# Side-chain swaps in a minibinder against a DUF2505 protein

The target is a DUF2505 domain-containing protein from Myxococcota.

Target sequence: MQRRELDHEIHCPPARLWQLYFDDAFNVEMYEAGLGFPSCKIAERTDDGETLHRRMVMIPKLEMPRAVAKLVGDKVGYEEIGDWVRSEGVFRWRLLLAAFGDKVRVAGTMRVVASGEARCRRLVEFEVEAKIFGVGALVEKTALNNTVDGWNASAAWINGYLARTSA

Starting binder: DELDDIFKEFIKELKEFPESKEEYKLFEEYAKEFEKLDKYLKSKGASEEAYKKFLEGFIALIIVFLFEVQKLRKERRKKND

Predicted starting complex, target first:
């Protein structure tokens, strides 16, 4: 089991970050145009004013040999599932990795704290645990690193978007 | 066989990235152990369930190194830009 904490400076107030983070069009653009994913879809979204539930389904771009493609097929995709509870100021999330099902757990939280009037800190904490024969530790490290890379890329995209729209 | 062909293809791709020396050495170590275990399980007539668990590990290994190769490709593109 591995654990990681991330702290990103975002160039907007907390309320604006929450708005962007749960804006469907913004997320689809980030994954498809920003990260080059063949597909990003909002499969479920409900919001009762206190709790926003969302399930996003992503297919990343992976180049692979033909023999490998026949073996792995569409198992390279994943889902992000989570709940933003407004009164608690927290988004609780998990990833469902198509290749691994319940044998790999990636789950965590996102919180946002103000950093002056025009900025905030996005605080992410998460855990990775893999129960895979022979390679569990390797899978944990890879899932951890790619999750960190995804959160870091998200922060950069958001700040890039904010810079473009503030001009 | 199918496993051996997949290992050979993947080692070939990793070797195209000189900067991946640590990664491809790690992959070769895992591939060697998986190849030994594949032969052992077949020689012992392993149960269907045991062999499925082995294949899950093999698929996981392949997917891990797909992401490593992708990372190396992205870094090479940035250098060339």
């Amino acid at each position: 089991m591995q654990r990681r904490e991330l702290d990103h400076e975002i160039h907007c107030p907390p309320a604006r970050l929450w708005q962007l983070y749960f804006d469907d069009a913004f997320n689809v653009e980030m994954y498809e145009a920003g990260l080059g994913f063949p597909s990003c879809k909002i499969a479920e979204r409900t919001d009762d004013g206190e709790t926003l539930h969302r399930r996003m389904v992503m297919i990343p771009k992976l180049e692979m040999p033909r023999a490998v493609a026949k073996l792995v097929g569409d198992k390279v995709g994943y889902e992000e599932i989570g709940d933003w509870v407004r009164s608690e100021g927290v988004f609780r999330w998990r990833l469902l990795l198509a290749a691994f099902g319940d044998k790999v757990r990636v789950a965590g939280t996102m919180r946002v704290v103000a950093s002056g009037e025009a900025r905030c800190r996005r605080l992410v904490e998460f855990e990775v645990e893999a129960k895979i024969f022979g390679v569990g530790a390797l899978v944990e490290k890879t899932a951890l690193n790619n999750t960190v890379d995804g959160w870091n890329a998200s922060a950069a995209w958001i700040n890039g978007y904010l810079a473009r729209t503030s001009a | 066989d199918e496993l051996d062909d997949i290992f050979k293809e993947f080692i070939k791709e990793l070797k195209e990235f000189p900067e991946s020396k640590e990664e491809y050495k790690l992959f070769e170590e895992y591939a060697k152990e998986f190849e030994k275990l594949d032969k052992y399980l077949k020689s012992k007539g392993a149960s269907e369930e045991a062999y499925k668990k082995f294949l899950e590990g093999f698929i996981a290994l392949i997917i891990v190194f797909l992401f490593e190769v992708q990372k190396l490709r992205k870094e090479r593109r940035k250098k060339n830009d």

Nothing here comes from an experiment: structures and effects on binding are all computed predictions.

(1) The first design combines A60I and K71R. Binder A60 touches target F100, and binder K71 forms a salt bridge with target D149. The mutant is predicted to bind less avidly than the starting binder, which remains the baseline. I60 adds target I132, and R71 keeps the bridge while reaching target N145, but binder L37 loses target F133. The branched isoleucine may crowd its site, although neither swap is tested alone.

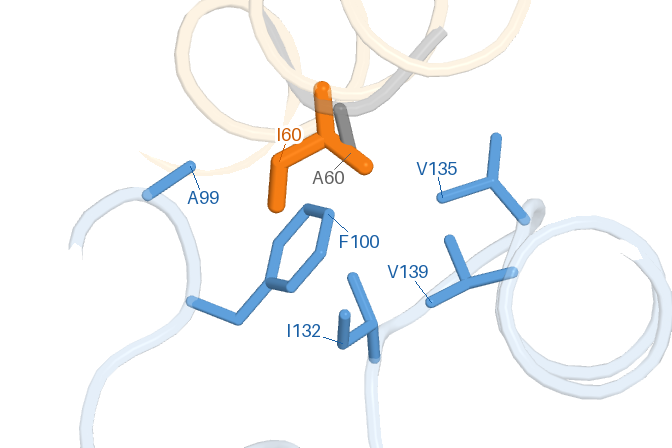
A60I near target F100, I132 and V135, with the old side chain gray, the new one orange and target residues blue. Only one of the repeated predictions is pictured each time, with dashes for its possible hydrogen bonds; the text counts only contacts that most of the models share.

(2) V64A shortens a binder side chain that rests against target L138, V139 and T142. The prediction is essentially no change from the baseline, and the swap is not kept. A64 retains only T142, while binder E33 meets target L138 and binder E68 hydrogen-bonds to T142. These additions may offset the lost hydrophobic packing.

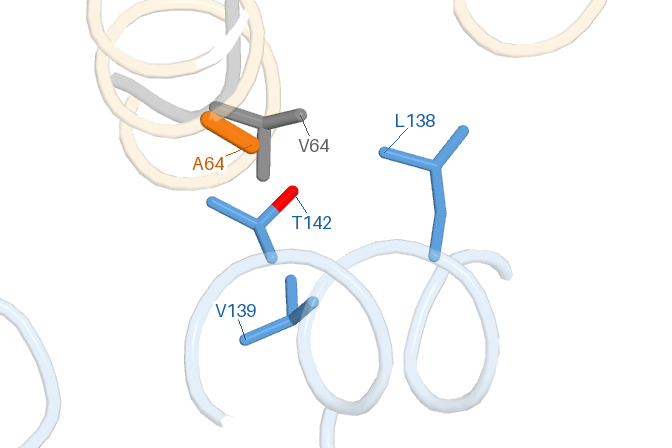
V64A beside target L138, V139 and T142.

(3) Y40W replaces a tyrosine in the binder's second helix that has no persistent target contact. The variant gains predicted affinity and becomes the baseline. W40 lies against target F133, suggesting that the larger ring bridges a gap to this aromatic loop residue. Binder E33 also takes over target L138 from binder Y30 and V64, and binder E68 hydrogen-bonds to target T142.

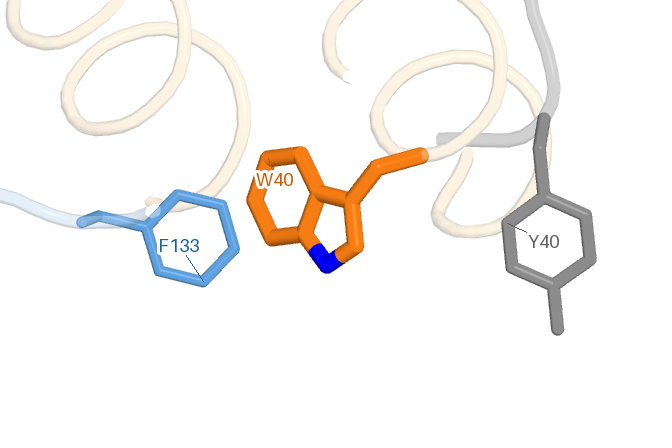
Y40W beside target F133, with the old binder overlaid on the new pose.

(4) F10Y is paired with K71R. In the baseline, binder F10 touches target L71 and binder K71 bridges to target D149. The mutant is expected to bind more avidly, and both swaps are carried forward. Both contacts survive, and R71 adds target N145, plausibly through its broader charged head. Credit cannot be divided, but arginine's presence here points to A60I as the likelier liability in the first design.

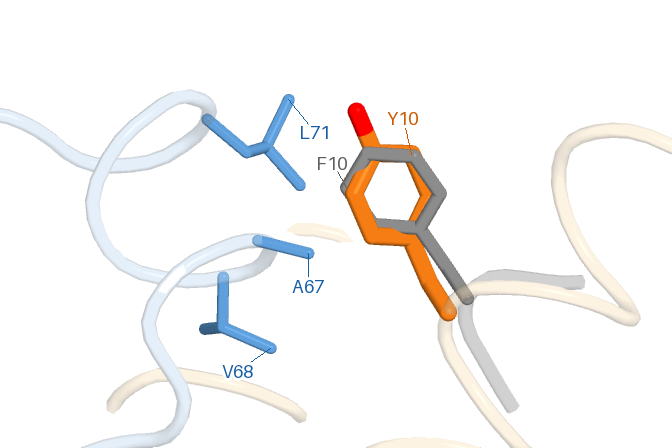
F10Y near target A67, V68 and L71.

(5) F17Y and E56T alter a binder ring lying along target E63, M64 and P65, and a glutamate salt-bridged to target K103. Predicted binding is about level with the baseline, which stands. Y17 hydrogen-bonds to the E63 backbone, T56 touches K103 without pairing charges, and binder R73 loses its bridge to E63. Polar gains and losses may roughly cancel.

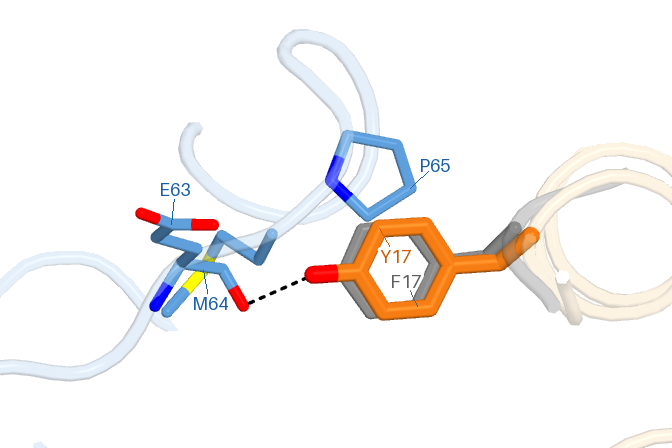
F17Y alongside target E63, M64 and P65.

(6) W40N and I63V shrink binder residues that touch target F133 and V72, respectively. The variant loses predicted affinity and is set aside. N40 still reaches F133, while V63 leaves V72 for target A99 and F100. A small amide probably covers F133 less well than tryptophan, though the lost V72 contact could also matter.

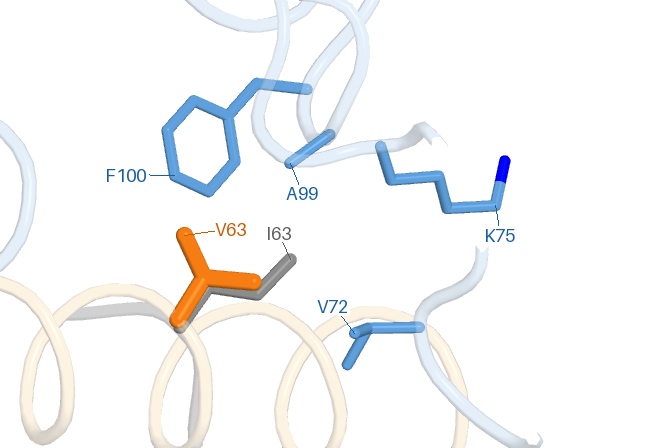
I63V among target V72, K75, A99 and F100.

(7) F67L removes a binder ring that sits against target P60 and L62. The mutant is expected to bind much as the baseline does, and is not adopted. L67 keeps L62 and trades P60 for target T142, so a sizeable hydrophobic side chain seems sufficient here, aromatic or not.

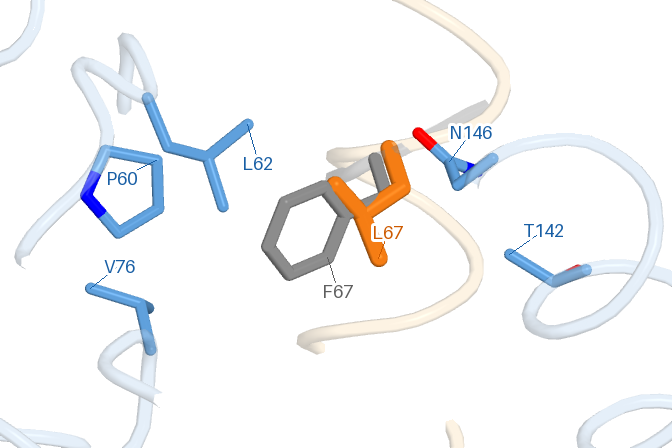
F67L near target P60, L62 and T142.

(8) R71F replaces the binder arginine that touches target N145 and pairs with target D149. The computed result is a large regression, so arginine stays. F71 still meets N145 but cannot form the salt bridge, and binder contacts with target I132, F133 and L138 are lost elsewhere. Since lysine and arginine both make the bridge, the missing positive charge is the likely cause.

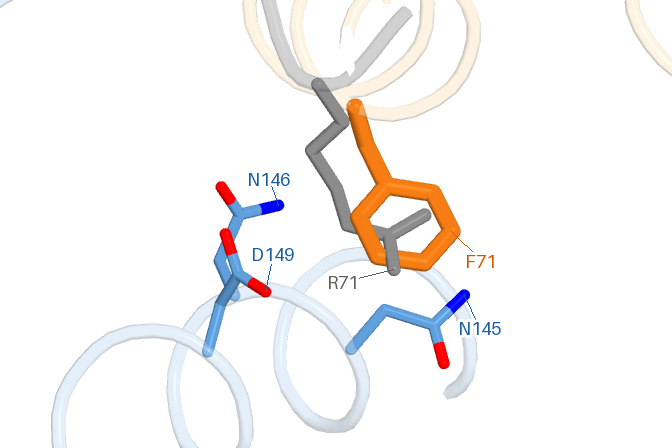
R71F facing target N145, N146 and D149.

(9) Y51L and G57A both lie in the binder's third helix. Y51 has no lasting target contact, and G57 only grazes target I132, F133 and V135. The variant gains modelled affinity and becomes the baseline. L51 stays off the interface, whereas A57 settles against V135. The added methyl may fill a small hollow, and alanine favors a helix more than glycine does, but a contribution from L51 cannot be excluded.

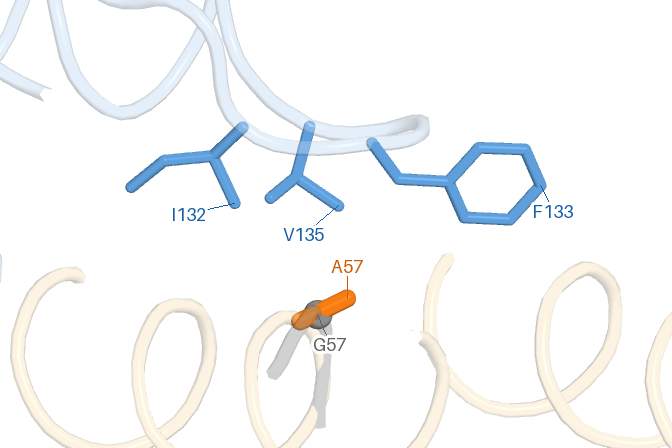
G57A beside target I132, F133 and V135.

(10) D1S changes the binder's N-terminus, which makes no regular target contact, and I59L changes a residue touching target L71. The mutant is predicted to bind about as avidly as the baseline, and neither swap is kept. S1 remains unengaged, and L59 shifts to target K75, perhaps exchanging one modest contact for a comparable one.

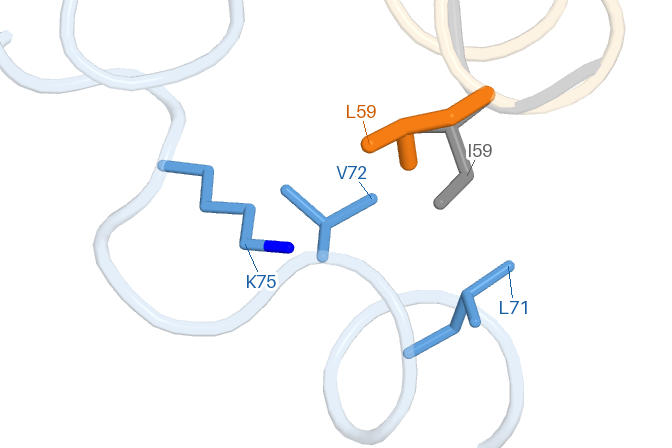
I59L near target L71, V72 and K75.

(11) E33V and I63L alter binder residues that contact target L138 and V72, respectively. The prediction is a steep drop from the baseline, which is retained. V33 no longer engages the target, L63 moves to target F100, and binder A57 and A60 lose target V135 and I132. Valine may be too short to reach L138, or leucine may disturb neighboring packing; this design cannot separate the two.

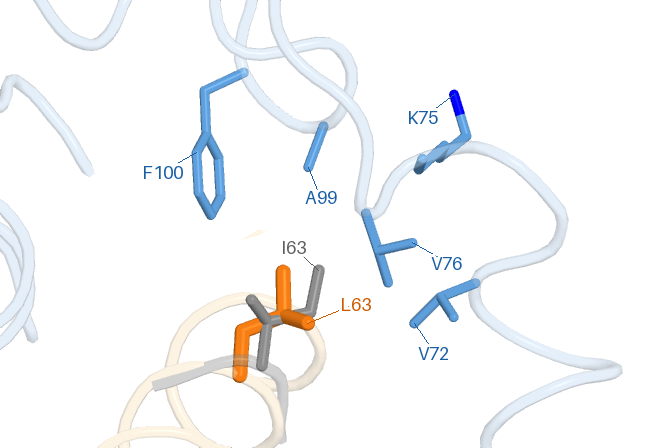
I63L among target V72, V76, A99 and F100.

(12) E13D shortens a binder residue spanning target P65 and A67, and L61H replaces one resting on target V135. The variant loses a great deal of predicted affinity and is dropped. D13 keeps only P65. H61 still touches V135, but binder E33, K53 and A57 lose target L138, F133 and V135, respectively. A polar ring probably suits this hydrophobic patch poorly, although aspartate's shorter reach may share the blame.

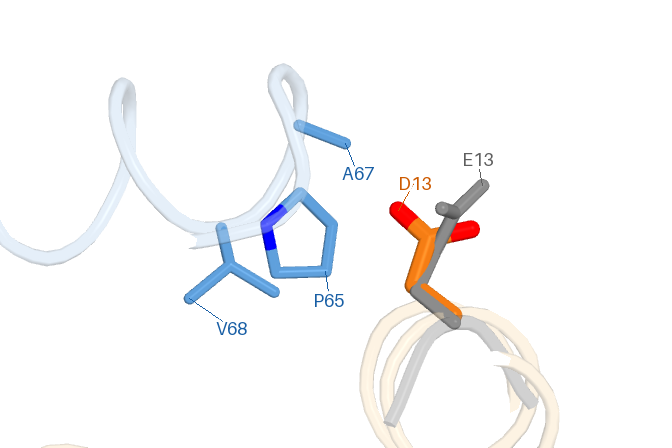
E13D near target P65, A67 and V68.

(13) E19K reverses a charge in a binder loop with no stable target contact, while I63L again changes the residue against target V72. The mutant is expected to bind much like the baseline, which stays. K19 remains unengaged and L63 now holds V72, although other contacts lapse, including the bridge from binder R77 to target E63. Leucine thus appears tolerable, implicating E33V, alone or in combination, in the eleventh design.

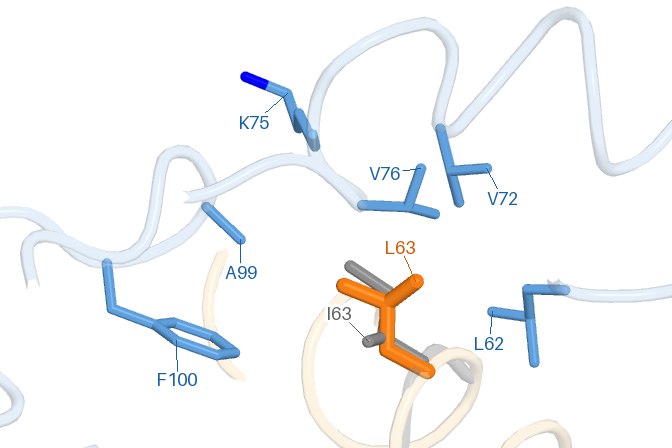
I63L among target L62, V72, V76 and F100.

(14) I59L now appears alone, at the binder position touching target L71. The computation shows no appreciable change, and isoleucine is retained. This time L59 keeps L71, consistent with a site that accepts either of these equally sized hydrophobic side chains.

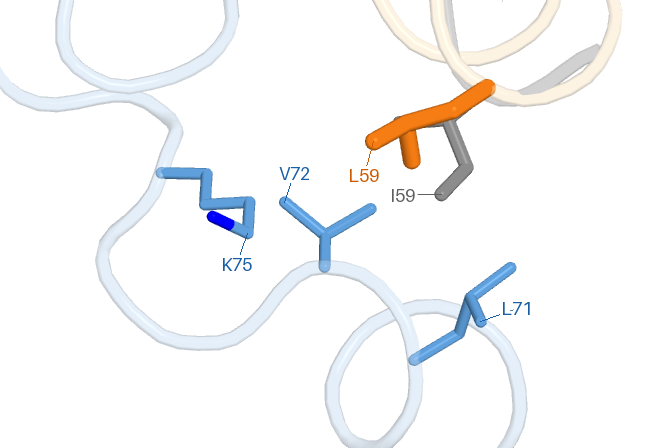
I59L beside target L71, V72 and K75.

(15) D1S and D81S remove acidic side chains from the binder's ends, neither of which consistently meets the target. The variant roughly keeps its predicted affinity and is not adopted. Neither serine engages the target, which probably explains the indifference despite minor contact shifts elsewhere.

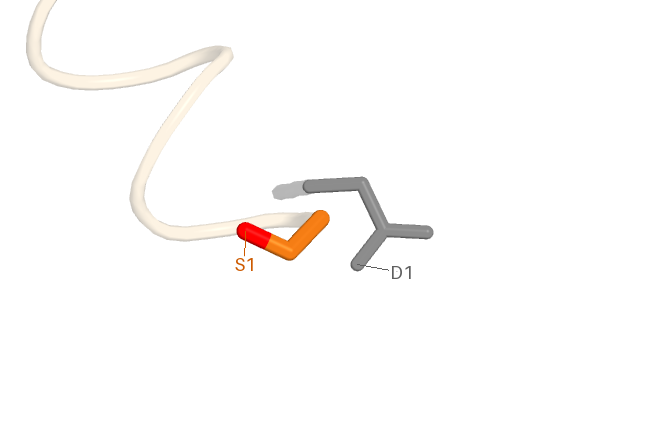
D1S, with no target residue near enough to be drawn.

The best design overall is the ninth, carrying F10Y, Y40W, Y51L, G57A and K71R. It is predicted to bind far better than the starting binder, and its interface is modelled with confidence.

Final binder: DELDDIFKEYIKELKEFPESKEEYKLFEEYAKEFEKLDKWLKSKGASEEALKKFLEAFIALIIVFLFEVQRLRKERRKKND

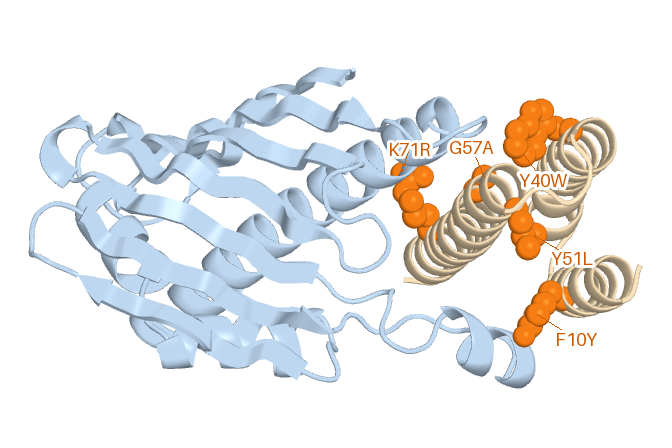
The final complex, with the target pale blue, the binder pale orange and side chains that differ from the start as orange spheres.

The predictions favor a hydrophobic binder face edged with complementary charges. Along the third helix, they favor alanine at binder positions 57 and 60, against target V135, F100 and I132, and leucine at 61, though each preference is inferred from paired swaps. Binder positions 59, 63, 64 and 67 tolerate some variation among nonpolar side chains. Binder position 71 appears to need a positive charge facing target D149, while binder E56 pairs with target K103, and binder R73 and R77 with target E63.

On the other helices, the clearest preference is for tryptophan at binder position 40, covering target F133. Binder Y10, L14 and F17 cover the target surface around P65, V68 and L71, and the long glutamates at binder positions 13 and 33 seem worth keeping. Above all, the predictions argue against trading the charge at binder position 71 for a nonpolar ring. With less certainty, they also disfavor bulk at 60, a polar ring at 61, and shorter side chains at 13, 33, 40 or 63.